# Substitutions in an antibody Fv modelled against prophage pi2 protein 49

The target was prophage pi2 protein 49 from Clostridium, or possibly one domain of it. Its site comprised a loop and strand together with a helical surface bearing both basic and acidic residues.

Target sequence: MLNVSKSITVTGQSMINGSQVVAMTATISTDGNNNANIVKTIINQELYTSNKVAVREDMEKFEEEVFKIEDGFVGGTENEVK

Starting Fv: VH: EVQLQQSGPELVQPGASVKISCKTSGYDFTSYSIHWVKQSHGKSLEWIGGISPKNGRTSYKQSFKDKATLTVDKSSSTAYMELNSLTSEDSAVYYCATYFWLYWGQGTLVTVSA VL: DILLTQSPAILSVSPGERVSFSCRASQSVRNQLHWFQQRINGSPRLLIEYADLSASGIPSRFSGSGSGTDFTLTINSVESEDIADYYCQQIVSRVPTFGSGTKLEIK

Folding the sequences together gives this model.
Amino acid sequence: MLNVSKSITVTGQSMINGSQVVAMTATISTDGNNNANIVKTIINQELYTSNKVAVREDMEKFEEEVFKIEDGFVGGTENEVK
Amino acid sequence: EVQLQQSGPELVQPGASVKISCKTSGYDFTSYSIHWVKQSHGKSLEWIGGISPKNGRTSYKQSFKDKATLTVDKSSSTAYMELNSLTSEDSAVYYCATYFWLYWGQGTLVTVSA
Amino acid sequence: DILLTQSPAILSVSPGERVSFSCRASQSVRNQLHWFQQRINGSPRLLIEYADLSASGIPSRFSGSGSGTDFTLTINSVESEDIADYYCQQIVSRVPTFGSGTKLEIK
Repeated sequence: MLNVSKSITVTGQSMINGSQVVAMTATISTDGNNNANIVKTIINQELYTSNKVAVREDMEKFEEEVFKIEDGFVGGTENEVK
Repeated sequence: EVQLQQSGPELVQPGASVKISCKTSGYDFTSYSIHWVKQSHGKSLEWIGGISPKNGRTSYKQSFKDKATLTVDKSSSTAYMELNSLTSEDSAVYYCATYFWLYWGQGTLVTVSA
Repeated sequence: DILLTQSPAILSVSPGERVSFSCRASQSVRNQLHWFQQRINGSPRLLIEYADLSASGIPSRFSGSGSGTDFTLTINSVESEDIADYYCQQIVSRVPTFGSGTKLEIK
């Protein structure tokens, strides 16, 4: 019996003056067990510490994108559009 | 200065509902999700859910989906949590937190008299 | 849900001693782990974010380490004001979870 599963990988980054400060990766299951995982890796601690407001806003926006995608699969077995 | 001011303590009867407020100031209310946390008996912390003030998107721990309702009022920069059908197991201190867990309210004690 | 197991439940030490708090996750949380302090009658206070980064205004005697499933919070030289409960939290999943906590007592 063939068992198939799908997932979506979402990547993003927060940039300050052309430098990468945070790298972000999320994995979203499409099988109805909406349990997205998000990893935020601080690449440049000095720029993170001195730019926390802007960087944290980018992190919030990334999470919102991930949750928006995941919520499109809520219920898993429903005919969800968009 | 960022502040999260929660409504005062509640003494309620079993079966009633309570609505707790978390008024924020000192930052852009719409930029960060607000989380709600339960703490029973001065012990473990348990996440209830979170809400994005920008679009109202909510996430709930499964055990709280039928217990808690999260809302926001952008015009007053205030988040709300309503707890329904209260039982003695709902007696706890409830916190709001935001800005990626950096800022917390002072807590709201809910006591369900049985 | 990702289970966080903190040990021991109670640490009792003398002022000036080095103390370490353990947090173990039931699955990898990478570096997505925070540490909180909660003094009696207080709200939780963020100490360490992302396993090893000190939050703003946190004394340098506090440090964090670890990744994956095993994490440590360390107080290099305990002071009387450090009497509190300490919690770890994972934020890798959409459903954050907290550890059961470790109480620090000062002899």

Binder residues are marked HC (heavy chain) or LC (light chain) and numbered sequentially along each chain; unmarked residues belong to the target. All structures and effects on binding were computed, not measured. Each trial was compared with the parent, the best design up to that point.

## Trial 1: HC Tyr99Glu/LC Arg94Phe

Under HC Tyr99Glu/LC Arg94Phe, predicted binding was far worse. In the parent, HC Tyr99 lay against Arg56, while LC Arg94 contacted Ala36 and Phe67 and formed salt bridges with Glu70 and Asp71. The variant could not be placed reliably, so the loss of those charge pairs was only a likely cause.

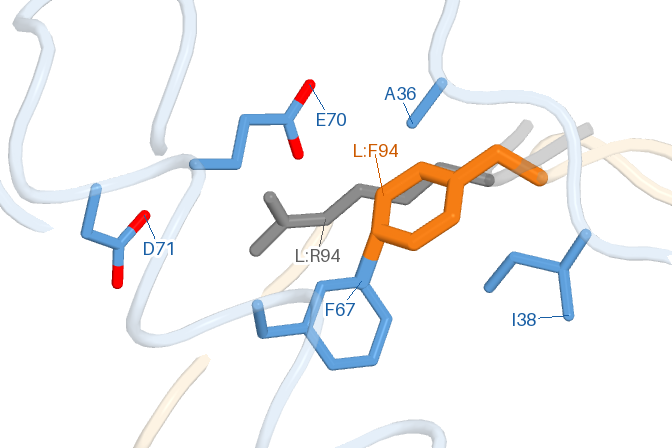
LC Arg94Phe (old side chain gray, new orange), with target Ala36, Ile38, Phe67, Glu70 and Asp71 in blue. These views use one predicted model apiece and draw its polar contacts as dashes; only those that persist from model to model count as bonds in the text.

## Trial 2: LC Gln32Trp/LC Arg94Val

The LC Gln32Trp/LC Arg94Val variant was predicted to lose much affinity, and gave no dependable model of the complex. LC Gln32 had touched Val39 and hydrogen-bonded to the Lys40 backbone. Tryptophan may have been too bulky beside that strand, and valine could not replace the salt bridges of LC Arg94.

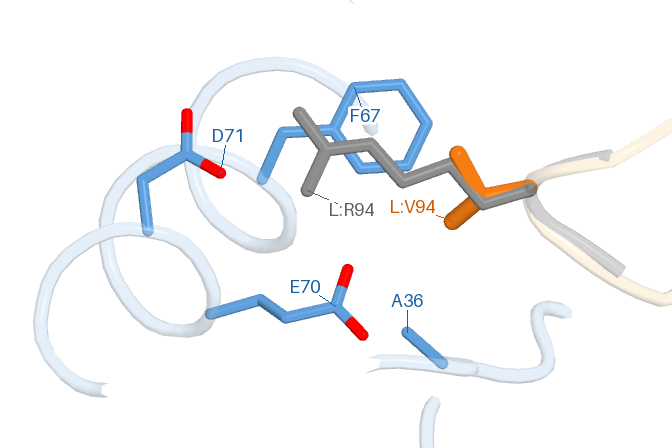
LC Arg94Val, overlaid on the parent's pose, near Phe67, Glu70 and Asp71.

## Trial 3: HC Tyr32Phe/HC Tyr99Gln

With HC Tyr32Phe/HC Tyr99Gln in place, modelled binding improved, and the variant became the parent. HC Phe32 gave up a hydrogen bond to the Val53 backbone, stayed against Arg56 and Glu57, and reached Glu60. HC Gln99 traded contact with Arg56 for a hydrogen bond to Glu63, while HC Phe100 lost contact with Glu60 and Glu63. A neutral amide may have suited this acidic surface, although neither substitution was tested alone.

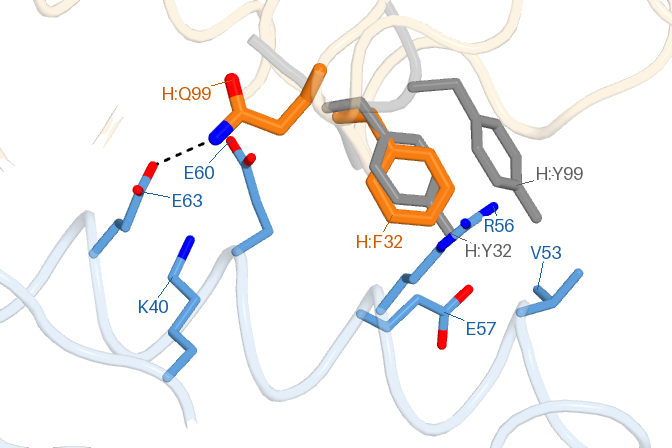
HC Tyr32Phe/HC Tyr99Gln with Val53, Arg56, Glu57, Glu60 and Glu63.

## Trial 4: HC Leu102Trp/LC Glu49Ser

Carrying HC Leu102Trp/LC Glu49Ser, the binder was expected to attach far less firmly, and its placement was uncertain. The framework residue LC Glu49 had hydrogen-bonded to Tyr48 and paired with Arg56, which HC Leu102 only grazed. Serine removed the complementary charge, and tryptophan may have crowded the same region.

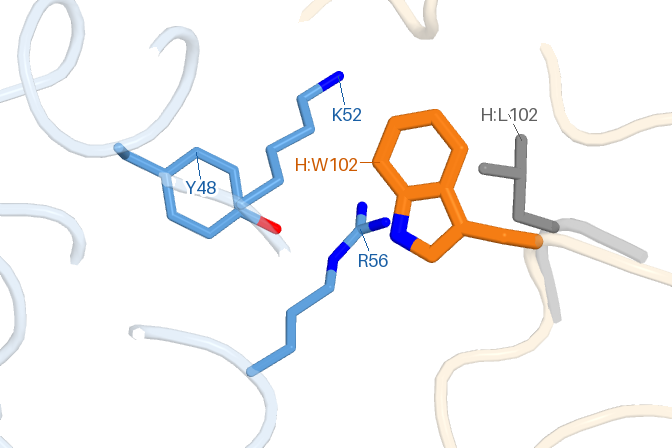
HC Leu102Trp, overlaid on the parent's pose, near Tyr48, Lys52 and Arg56.

## Trial 5: HC Leu102Ala/LC Ile91Asp

HC Leu102Ala/LC Ile91Asp produced tighter predicted binding and was carried forward. Direct contacts did not explain this: HC Ala102 still only grazed Arg56, and LC Asp91 made no persistent contact where isoleucine had brushed Ile38. Elsewhere, LC Glu49 gained a salt bridge to Lys52, LC Gln32 bonded to the Ile38 backbone, and HC Phe100 regained Glu60, although some other packing was lost. The benefit may have come from a subtle reseating of the Fv.

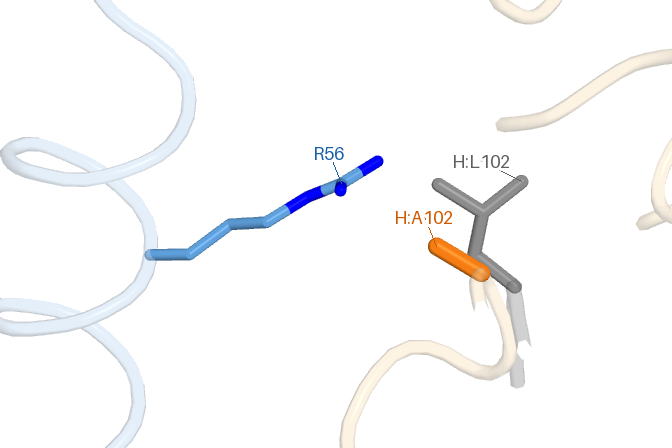
HC Leu102Ala beside Arg56.

## Trial 6: HC Lys54Arg/LC Arg30Tyr

The HC Lys54Arg/LC Arg30Tyr mutant looked comparable to the parent in the prediction and was not retained. HC Arg54 formed a salt bridge to Glu64 that lysine had lacked, but HC Arg57 lost its own, suggesting a simple exchange of partners. LC Tyr30 rested on Val39 as arginine had.

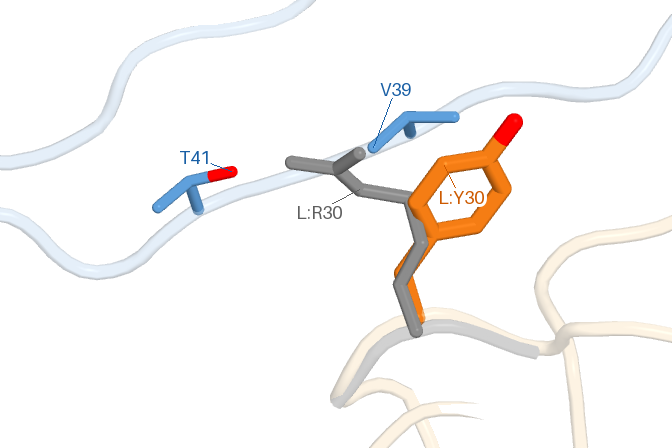
LC Arg30Tyr with Val39 and Thr41.

## Trial 7: HC Phe32His/HC Ser59Leu

Under HC Phe32His/HC Ser59Leu, computed binding was much worse. HC Phe32 had lain against Arg56 and Glu57, whereas the smaller, more polar histidine only skimmed Arg56 and Glu60. The bonds from HC Ser31 to Glu57 and HC Arg57 to Glu64 also disappeared. Neither residue at HC position 59 engaged the target consistently, though an indirect effect remained possible.

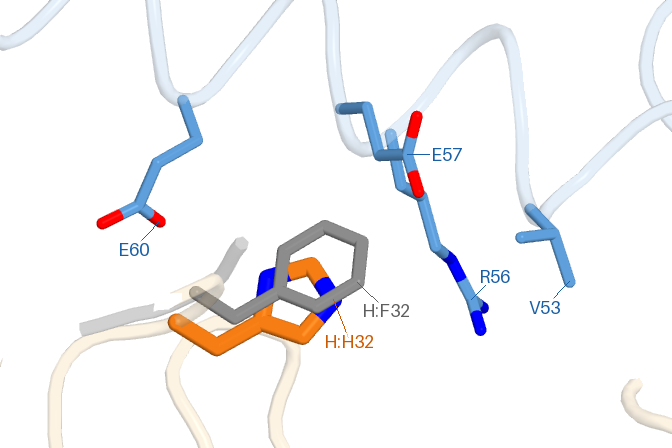
HC Phe32His with Val53, Arg56, Glu57 and Glu60.

## Trial 8: HC Arg57Lys/LC Arg94Ile

The HC Arg57Lys/LC Arg94Ile variant showed a large loss of predicted affinity. HC Lys57 kept the salt bridge to Asp71, but lost arginine's bridge to Glu64 and its packing against Phe67 and Lys68. LC Ile94 touched Asn35, Ala36 and Phe67 but could not pair with Glu70 or Asp71. The new packing apparently could not offset the lost charge pairs.

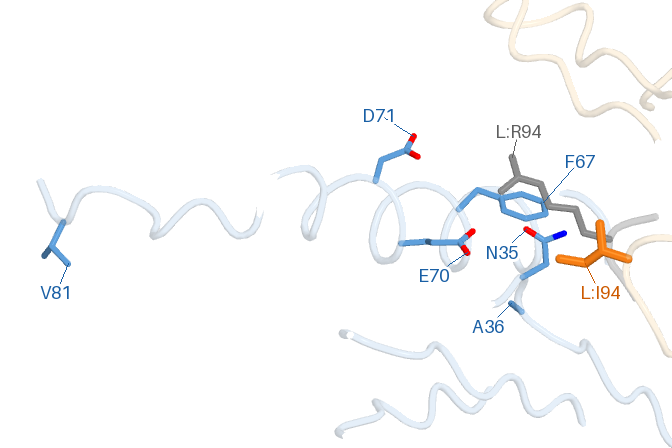
LC Arg94Ile with Asn35, Ala36, Phe67, Glu70 and Asp71.

## Trial 9: LC Leu53Ile/LC Ala55Glu

With LC Leu53Ile/LC Ala55Glu in place, modelled binding was about the same, and the parent was kept. LC Ile53 retained Gln45 and Tyr48 and added Ile42. LC Glu55 formed salt bridges with Lys52, which alanine had scarcely reached, and with Arg56. HC Ser31 lost its hold on Glu57, possibly offsetting these gains.

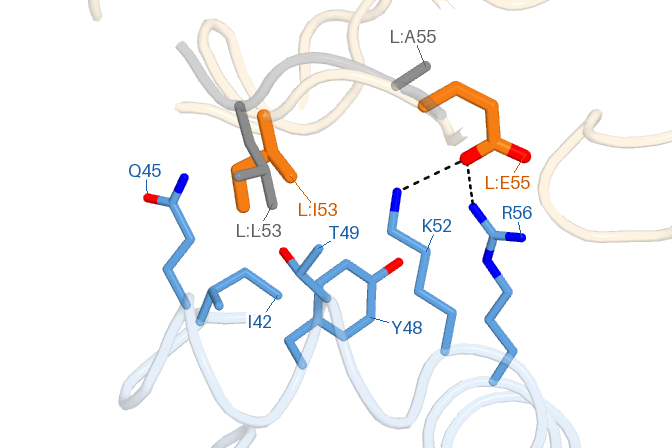
LC Leu53Ile/LC Ala55Glu with Ile42, Gln45, Tyr48, Lys52 and Arg56.

## Trial 10: HC Asn55Ile/LC Ala55Glu

Carrying HC Asn55Ile/LC Ala55Glu, the binder was expected to attach about as firmly as the parent, which it did not replace. HC Ile55 exchanged a hydrogen bond to Glu64 for packing, and LC Glu55 again bridged Lys52 and Arg56. Because LC Glu49 already paired with both, a second carboxylate may have added little.

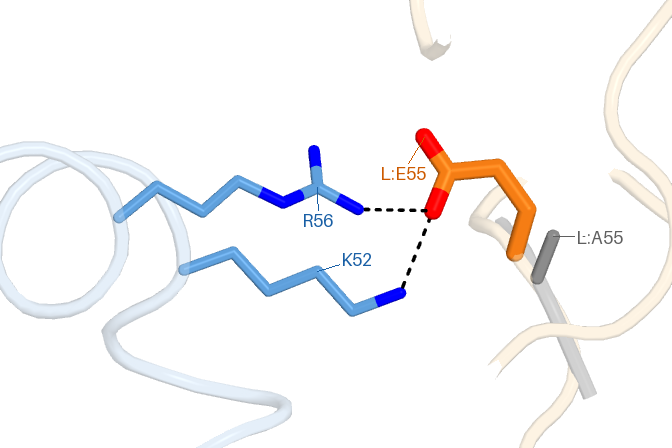
LC Ala55Glu with Lys52 and Arg56.

## Trial 11: HC Ser33Arg/HC Phe100Asp

HC Ser33Arg/HC Phe100Asp produced weaker predicted binding. HC Ser33 had hydrogen-bonded to Glu60, and arginine now formed salt bridges with Glu60, Glu63 and Glu64. HC Asp100 paired with Arg56 but lacked the ring's contacts with Met59 and Glu60. The new pairs may not have repaid the lost packing and the cost of stripping water from charged groups.

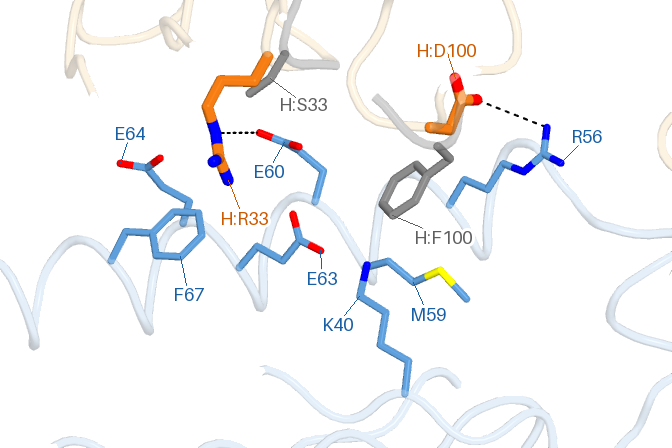
HC Ser33Arg/HC Phe100Asp with Arg56, Met59, Glu60, Glu63 and Glu64.

## Trial 12: LC Asp52Ser/LC Arg94Trp

In the prediction, LC Asp52Ser/LC Arg94Trp looked like a large step backward. LC Ser52 lost the hydrogen bond to Gln45. LC Trp94 lay against Asn35, Ile38 and Phe67 but gave up the bridges to Glu70 and Asp71, and HC Asn55 and HC Arg57 lost their bonds to Glu64. Hydrophobic bulk again seemed a poor replacement for charge.

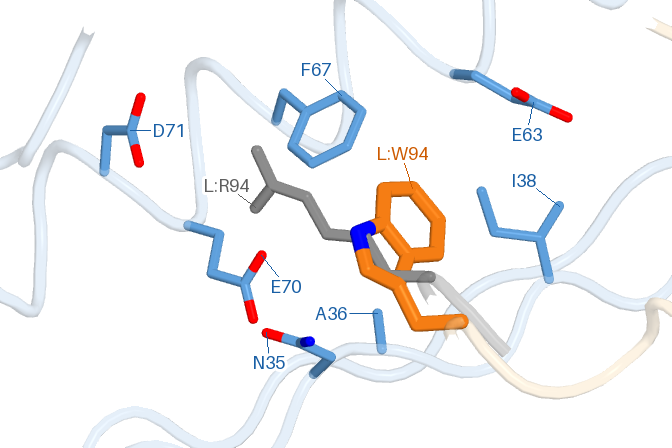
LC Arg94Trp with Asn35, Ile38, Phe67, Glu70 and Asp71.

## Trial 13: HC Ser31Asn/LC Glu49Lys

Under HC Ser31Asn/LC Glu49Lys, predicted binding was far worse, and no trustworthy arrangement emerged. HC Ser31 had bonded to Glu57, and LC Glu49 to Tyr48, Lys52 and Arg56. A lysine facing those basic residues would probably have been repelled.

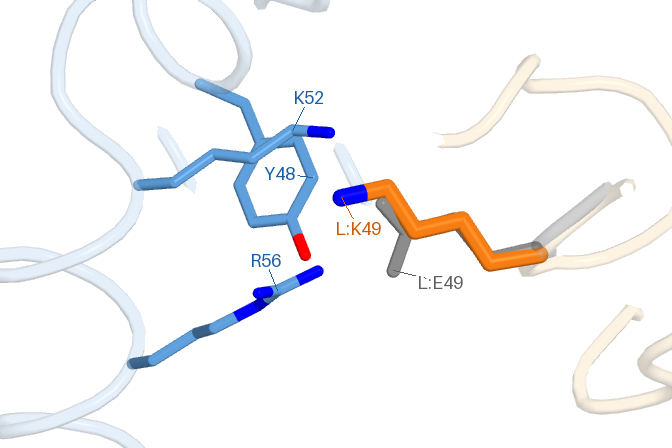
LC Glu49Lys, overlaid on the parent's pose, near Tyr48, Lys52 and Arg56.

## Trial 14: HC Ser59Thr/LC Tyr50Arg

The HC Ser59Thr/LC Tyr50Arg variant fell sharply in computed affinity. HC position 59 still made no lasting contact. LC Arg50 kept tyrosine's contact with Ile42 and added packing and a backbone hydrogen bond at Lys40, while LC Asp52 released Gln45. These contacts hardly explained so large a loss, although positive charge beside Lys40 may have been unfavorable.

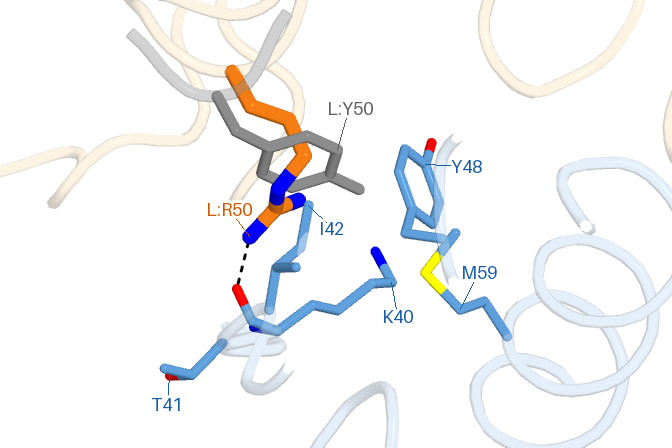
LC Tyr50Arg with Lys40, Ile42, Tyr48 and Met59.

## Trial 15: HC Phe32Tyr/LC Tyr50Val

With HC Phe32Tyr/LC Tyr50Val in place, modelled binding was much poorer. HC Tyr32 still met Arg56 and Glu57, and LC Val50 still met Ile42, but packing was lost between HC Ser31 and Glu57 and between HC Phe100 and Glu60. Together with trial 14, this suggested a role for the LC Tyr50 ring, though the restored HC hydroxyl could also have contributed.

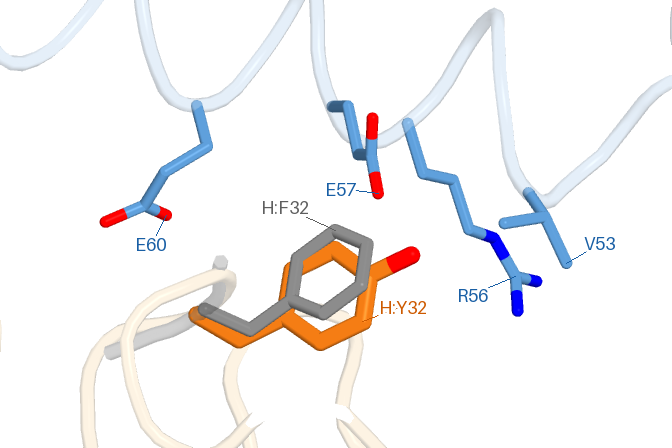
HC Phe32Tyr with Val53, Arg56, Glu57 and Glu60.

## The resulting design

The best design was that of trial 5, which carried HC Tyr32Phe/HC Tyr99Gln/HC Leu102Ala/LC Ile91Asp and was predicted to bind better than the starting Fv.

Final Fv: VH: EVQLQQSGPELVQPGASVKISCKTSGYDFTSFSIHWVKQSHGKSLEWIGGISPKNGRTSYKQSFKDKATLTVDKSSSTAYMELNSLTSEDSAVYYCATQFWAYWGQGTLVTVSA VL: DILLTQSPAILSVSPGERVSFSCRASQSVRNQLHWFQQRINGSPRLLIEYADLSASGIPSRFSGSGSGTDFTLTINSVESEDIADYYCQQDVSRVPTFGSGTKLEIK

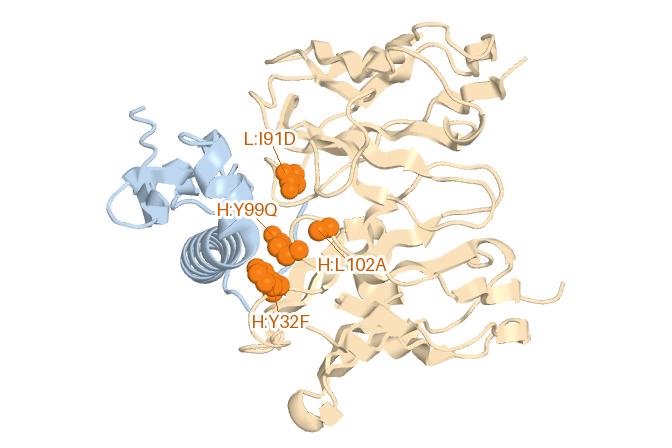
The final complex, with the target pale blue, the binder pale orange and the substituted side chains as orange spheres.

## What the predictions favored

Because substitutions came in pairs, preferences at single positions remained inferences. The predictions favored matching the target's charges: HC Arg57 and LC Arg94 against the acidic patch of Glu64, Glu70 and Asp71, and LC Glu49 against Lys52 and Arg56. Between these patches, they favored aromatic packing from HC Phe32 and HC Phe100, with neutral hydrogen-bonding side chains at HC positions 31, 33 and 99. Along the strand, LC Gln32 and LC Val92 bonded to the backbone, and the LC Tyr50 ring covered Ile42. A small residue at HC position 102 and aspartate at LC position 91 were favored jointly, despite little direct contact.

The changes to avoid were hydrophobic replacements of LC Arg94, removal or reversal of the LC Glu49 charge, and loss of the large rings at HC positions 32 and 100 and LC position 50. Variants with new salt bridges from HC positions 33 or 54 or LC position 55 showed no predicted gain, so added contacts alone were a poor guide to improvement.